The target is a DUF7609 domain-containing protein from Casjensviridae.

Target sequence: MASASTNSSANTAQKTRKKPGSKAALKKHIANPRVRIVEKPRLIFLPGSLNDQLSKLDIGESHARCQRIPLDNGNIAAINNEAQKYFKQQNSILSGGIAKVRGVAEHKSKRFKMERGTYMSASNDAMFAFLTVTRME

Starting minibinder sequence: SARRLEAAVRRVVPGATEVAVSIDGLIVSVRFRDPKGRVYSFKVDAFPEKFEDVVEANVHYYVGRN

Backbone model:
Amino acid sequence: MASASTNSSANTAQKTRKKPGSKAALKKHIANPRVRIVEKPRLIFLPGSLNDQLSKLDIGESHARCQRIPLDNGNIAAINNEAQKYFKQQNSILSGGIAKVRGVAEHKSKRFKMERGTYMSASNDAMFAFLTVTRME
Amino acid sequence: SARRLEAAVRRVVPGATEVAVSIDGLIVSVRFRDPKGRVYSFKVDAFPEKFEDVVEANVHYYVGRN
Repeated sequence: MASASTNSSANTAQKTRKKPGSKAALKKHIANPRVRIVEKPRLIFLPGSLNDQLSKLDIGESHARCQRIPLDNGNIAAINNEAQKYFKQQNSILSGGIAKVRGVAEHKSKRFKMERGTYMSASNDAMFAFLTVTRME
Repeated sequence: SARRLEAAVRRVVPGATEVAVSIDGLIVSVRFRDPKGRVYSFKVDAFPEKFEDVVEANVHYYVGRN
């Protein structure tokens, strides 16, 4: 029957997020306002894969891809080009991963924020190009 | 080597608690709680010879955005 779409693996997983690590009354848990479960994960994604890792992010957690770009020779144009190439590549990979995760019914309500940035190492010998995905909802 | 990376986290964020670092091939997973109680959790590709630099950069990046 068409309405038997419960076989999409969404409802066979219990989704009242894991019993919280919510702590006793004395402990404030700003980082533990989450209500989480995922007691019986479906093997929809290959364990350890990007999609698997994104599907397991808790609200507020991030997955980062970064590239260290040495600043040797001071060729700023080459350094910027390498960073932009990395951003373009990783934006495509991460956006695809998010779409695949959200394409599964049990993850469809999840929302992610993708951000990019740079960080100059403390020794000024390298720039790091970051692309991060944070679970927002 | 995970202990050195945990030390790197604590160098960047004095007072970090619940520090956990694991290395799986070239993927470094880092989790810690800052002194204000905020939890950070991220995974990153690492360069073997620069594991500490990569971890430090990521910690600075995430903390500095908050």

Every structure and effect below comes from a computer model's view of the interface, not from measurement.

Is the binder mutation F42K affinity-enhancing, affinity-reducing or neutral?

Result: Predicted to be strongly affinity-reducing. F42, on the binder's third strand, rests against target S62, and with lysine there the model finds no convincing complex. A flexible, charged chain is probably a poor substitute for the ring. The starting design remains the template, the best design so far and the base for the next variant.

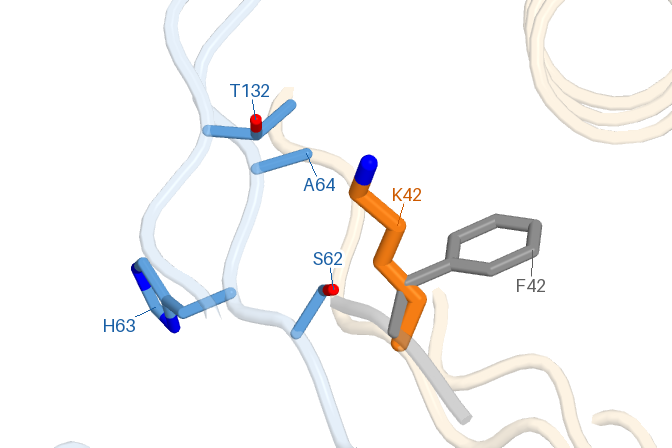
F42K, overlaid on the template's pose near target S62, H63, A64 and T132, with the old side chain gray, the new one orange and target residues blue. Throughout, dashed lines are the polar contacts of just the one model drawn; a bond that most other predictions lack is treated as absent in the text.

Does Y62F make the binder stick better?

Result: Yes, predicted binding improves greatly. On the binder's second helix, Y62 lies against target S62 and T132. Phenylalanine keeps both and adds target A64, suggesting that the ring settles better without its hydroxyl. Among other shifts, binder Y61 reaches target Y119, and binder K43 meets target L57 and E61. This becomes the template.

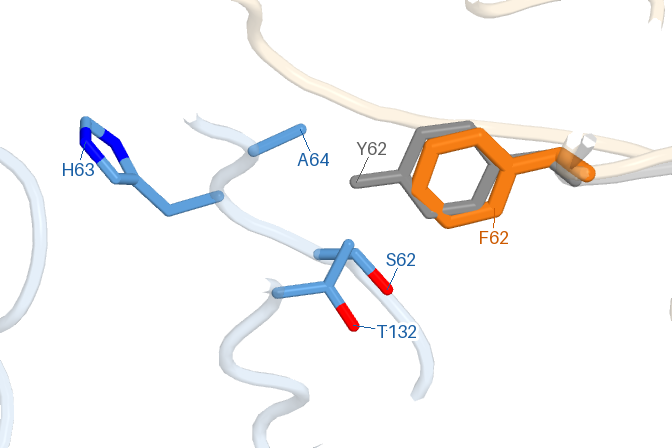
Y62F beside target S62, H63, A64 and T132.

Briefly, what does S41A do to binding?

Result: It improves predicted binding. Binder S41, on the third strand, hydrogen-bonds to target E61. Alanine nestles against that residue instead and keeps the backbone hydrogen bond to target S62, so the hydroxyl appears dispensable. Although binder K43 and D45 lose some contacts, S41A is carried forward.

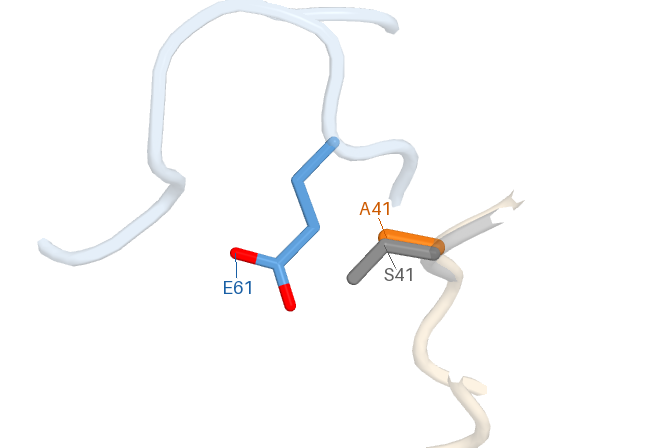
S41A next to target E61.

How should K43L affect complex formation?

Result: Complex formation is predicted to be strongly disfavoured. This strand position keeps its backbone bonds to target S62 and A64, but its side chain leaves target E61 for L57. A hydrophobic contact apparently cannot replace a positive charge near the glutamate.

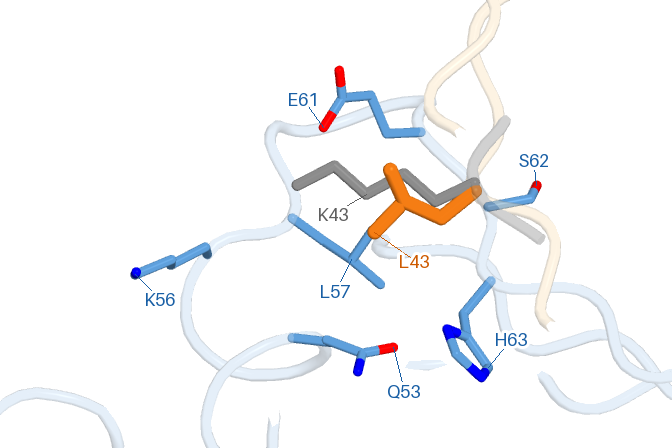
K43L among target Q53, K56, L57, E61, S62 and H63.

Does F42N/A57L/Y61M raise affinity, lower it or leave it alone?

Result: Predicted affinity falls sharply. In the template, binder F42 touches target S62, while binder A57 and Y61 together cover target G117, Y119, F128 and F130. The variant cannot be placed reliably. Losing two rings or crowding position 57 could be responsible, but the effects cannot be separated.

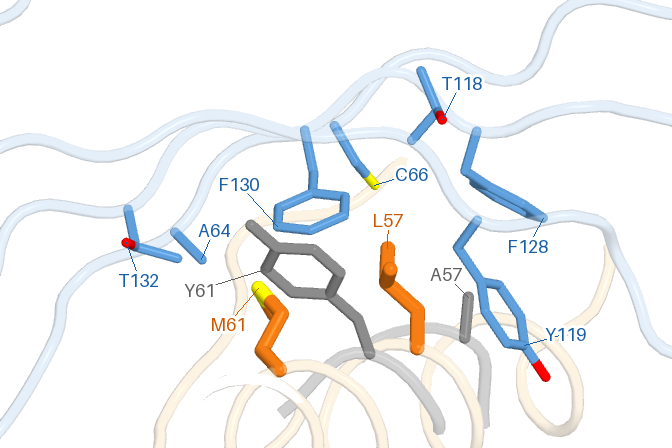
Y61M and A57L near target Y119, F128 and F130.

Would F62I help the binder hold on?

Result: No, modelled binding is much worse. Binder F62 spans target S62, A64 and T132, whereas isoleucine only grazes S62. Binder F42 loses its contact with that serine too. Hydrophobicity alone seems insufficient here, and the ring's reach and flat face probably matter.

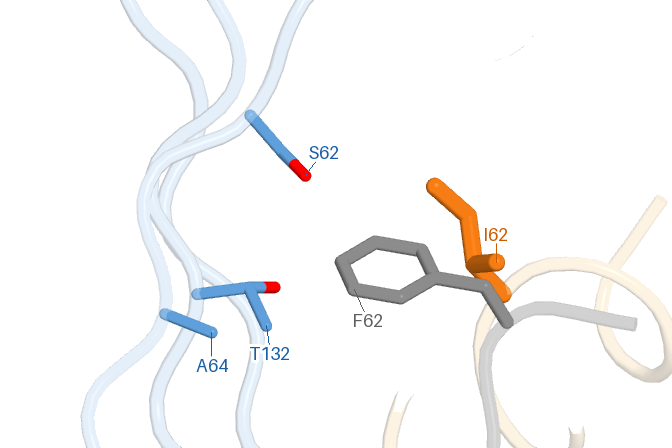
F62I facing target S62, A64 and T132.

What does A41H/K43M/N58W mean for binding?

Result: It badly impairs predicted binding. Binder H41 keeps alanine's contacts, and W58, on the second helix, adds target A64 to its contact with F130. However, binder M43 loses target E61 and the backbone bonds to S62 and A64. The binder shifts, bringing its K50 near the like charge of target R68. Disrupted strand pairing is a plausible cost, though no single mutation can be blamed.

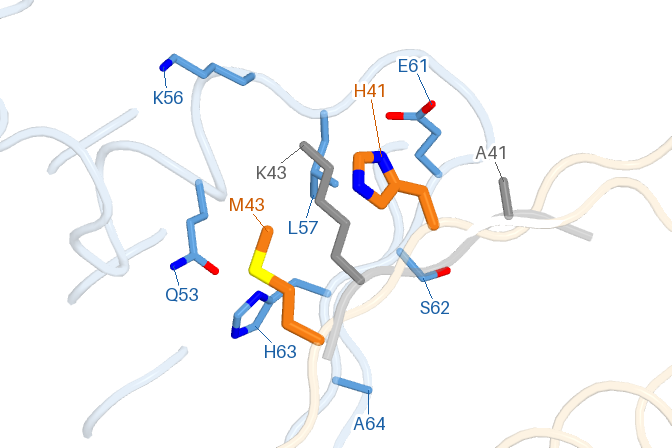
K43M and A41H near target Q53, L57, E61, S62 and A64.

What is the forecast for the complex with R31M/A41V/R65V?

Result: Its formation is predicted to be much less favourable. In the template, binder R31 on the second strand forms salt bridges with target D58 and E61, and binder A41 touches E61. Binder R65, on the second helix, pairs with target E115 and hydrogen-bonds to T132. The variant has no dependable docking arrangement, perhaps through lost charge pairing, added bulk at 41, or both.

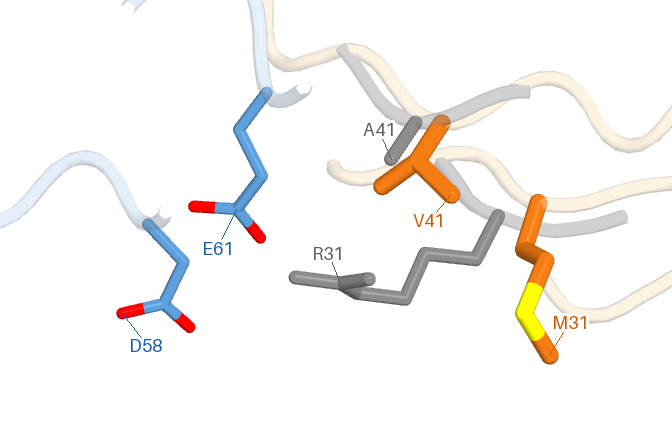
A41V and R31M beside target D58 and E61.

How would you class D53E: affinity-enhancing, reducing or neutral?

Result: Affinity-enhancing, according to the prediction. Binder D53, on the second helix, has no lasting contact with the target. Glutamate forms a salt bridge with target R68 and leans on F128. The charge is unchanged, so the extra methylene probably supplies the necessary reach. D53E joins the template.

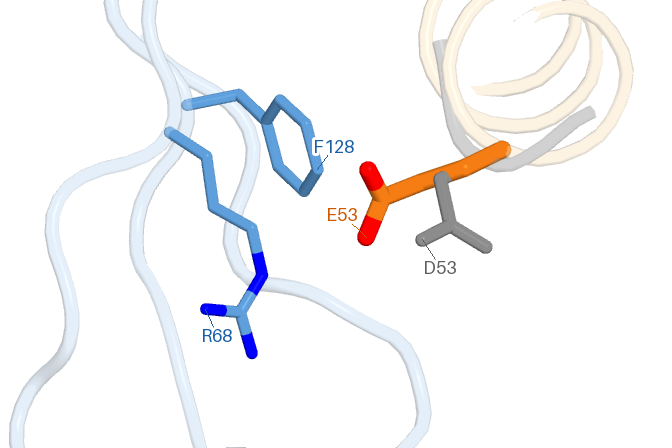
D53E with target R68 and F128.

Does A57K give the binder a better grip?

Result: No, the predicted grip is far weaker. Binder A57 sits against target Y119 and F128, and with lysine the model cannot settle on a bound structure. A methyl group probably suits this aromatic patch better than a long, charged chain.

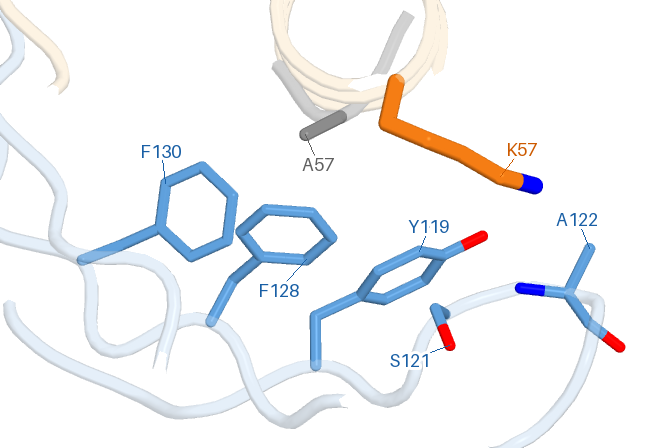
A57K near target Y119, S121, F128 and F130.

In short, how does binding respond to A46Y/A57W/N58Y?

Result: It is predicted to suffer greatly. Binder loop position 46 makes no stable contact either way. Binder W57 keeps target Y119 but swaps F128 for F130, while binder Y58 adds target A64 and a hydrogen bond to the backbone of target R65. The binder moves, and its E53 loses target R68 and F128. The larger rings may push the helix out of place.

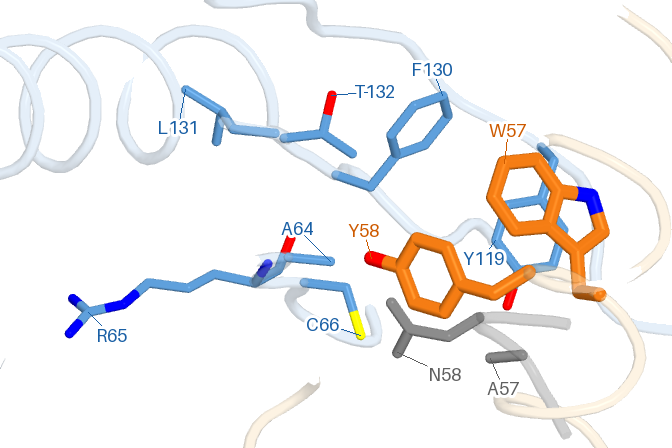
N58Y and A57W among target A64, R65, Y119 and F130.

What should F42Y/K43E/E53L do to complex formation?

Result: It is expected to hinder it severely. No trustworthy complex emerges, so only the old contacts offer clues. The mutations alter the ring against target S62, reverse a charge beside target E61 and remove the partner of target R68. Any of these could contribute.

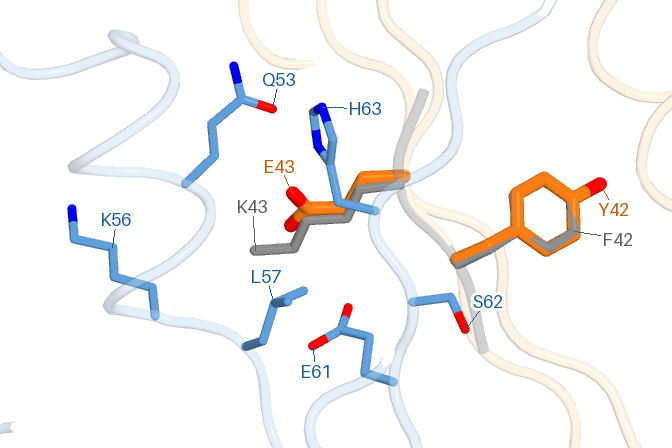
K43E and F42Y, overlaid on the template's pose near target L57, E61, S62 and H63.

Is V44F/D45N/R65T good, bad or neutral for affinity?

Result: Good, with a gain in computed affinity. On the binder's third strand, position 44 only brushes target A64 before and after, while 45 exchanges a salt bridge with target R65 for a hydrogen bond to target Q53. Binder T65 gives up arginine's links to target E115 and T132, and binder Y61 gains target T118. These contacts do not clearly explain the gain or assign the credit. All three mutations enter the template.

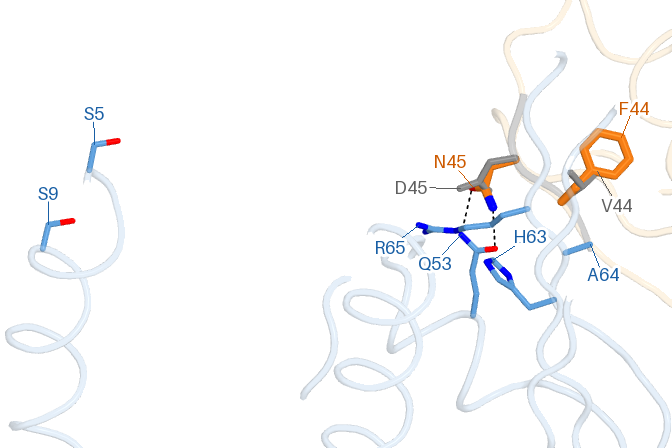
D45N and V44F near target Q53, H63, A64 and R65.

Will the binder stick better with H60R?

Result: No, it is predicted to stick much less well. Both residues contact target Y119 from the second helix. Elsewhere, despite some added packing, binder N45 loses its bond to target Q53, and binder K50 approaches the positive target R68. The cost may therefore be indirect, since the local contact does not explain it.

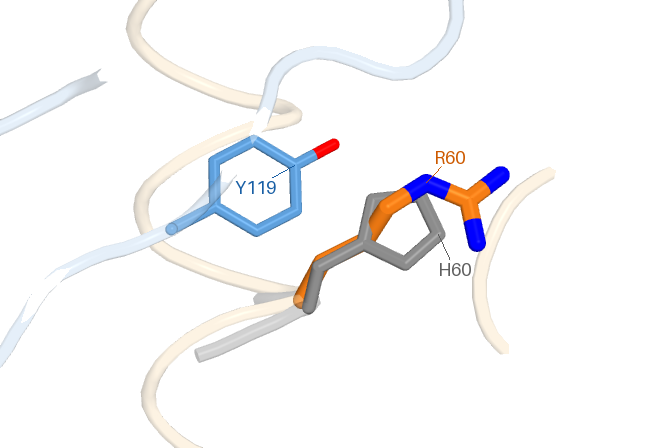
H60R beside target Y119, with the old binder laid onto the new pose.

Quickly, what is the effect of Y61Q on binding?

Result: A large predicted loss. Binder Y61 stretches across target G117, T118, Y119 and F130. Glutamine retains only Y119, and the binder docks differently. The broad ring probably helps fix the helix against the target's strands.

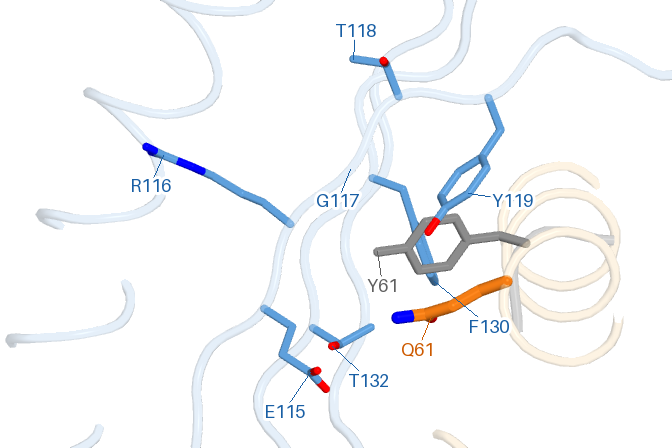
Y61Q facing target G117, T118, Y119 and F130.

How is the complex expected to fare with K43Q?

Result: It is predicted to form far less readily. In this template, binder K43 makes a salt bridge with target E61 alongside its backbone bonds to S62 and A64. With glutamine, the binder's placement becomes uncertain. As with leucine, removal of the positive charge is a likely cause.

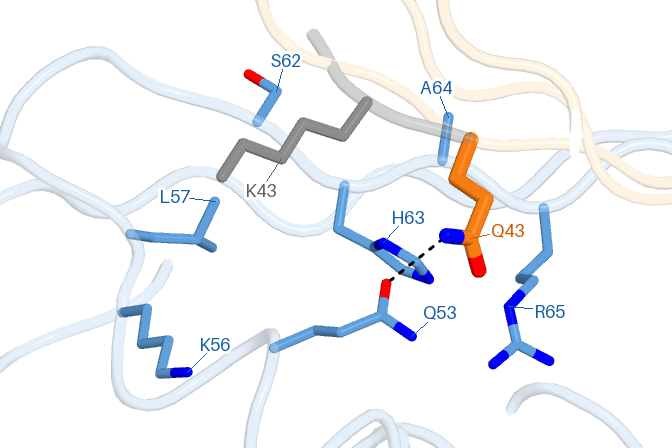
K43Q among target Q53, L57, S62, H63 and A64.

Does E53M enhance affinity, reduce it or make no difference?

Result: It greatly reduces predicted affinity. Binder E53 contacts target R68 and F128, and the methionine variant yields no well-defined complex. Methionine has the length but cannot form a salt bridge. Together with the aspartate comparison, this suggests that the position needs both reach and negative charge.

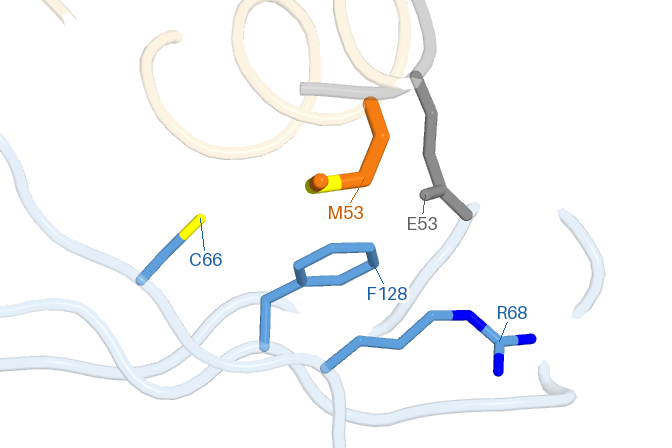
E53M, overlaid on the template's pose near target C66, R68 and F128.

Does N45T/H60Y/F62K tighten the binder's hold?

Result: No, the modelled hold is much looser. Binder T45 still hydrogen-bonds to target Q53, and binder Y60 still meets target Y119. Binder K62 replaces the ring's packing with a hydrogen bond to target S62, while binder Y61 loses target T118 and Y119. The missing ring is a suspect, given F62I, but this variant does not isolate it.

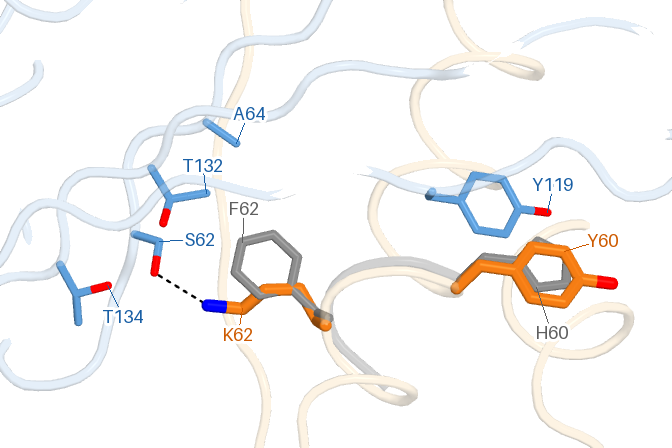
F62K and H60Y near target S62, A64, Y119 and T132.

What does N45D do to binding?

Result: It sharply impairs predicted binding. Restoring aspartate trades the hydrogen bond to target Q53 for the earlier salt bridge with target R65. Asparagine is thus favoured in this background, possibly because the charge pair does not repay the cost of shedding water.

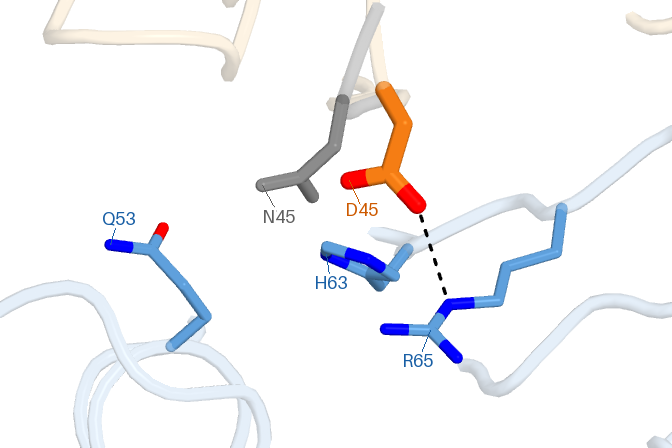
N45D beside target Q53, H63 and R65.

The best design overall carries S41A/V44F/D45N/D53E/Y62F/R65T. It is predicted to bind far better than the start, with a confidently modelled interface.

Final sequence: SARRLEAAVRRVVPGATEVAVSIDGLIVSVRFRDPKGRVYAFKFNAFPEKFEEVVEANVHYFVGTN

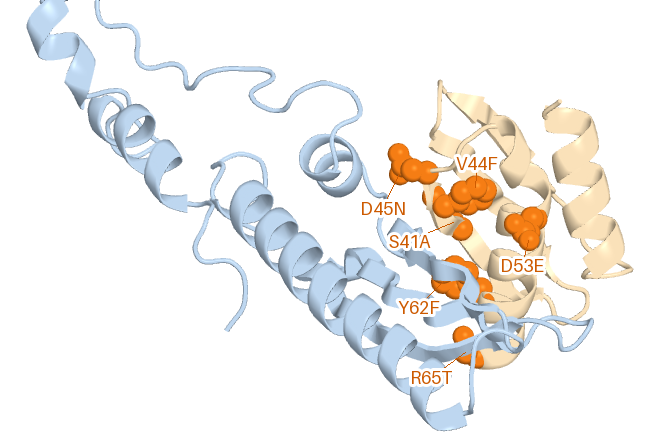
The whole final complex, with the target pale blue, the binder pale orange and side chains that differ from the start as orange spheres.

For this target, the predictions favour a binder strand that pairs with the backbone of target S62 and A64. Along that binder strand, they prefer a small alanine at 41, phenylalanine at 42, a positive lysine at 43 facing target E61, and a neutral asparagine at 45 facing target Q53.

On the binder helix, they favour glutamate at 53 to reach target R68, alanine at 57 against target Y119 and F128, and histidine over arginine at 60. Two binder rings supply broad packing: Y61 across target G117 to Y119 and F130, and F62 against target S62, A64 and T132.

The predictions argue against replacing those rings with non-aromatic chains, removing the charge at binder position 43 or 53, or enlarging 57. They also caution against judging a mutation by one new contact, since a gained salt bridge accompanies an improvement at 53 and a large loss at 45.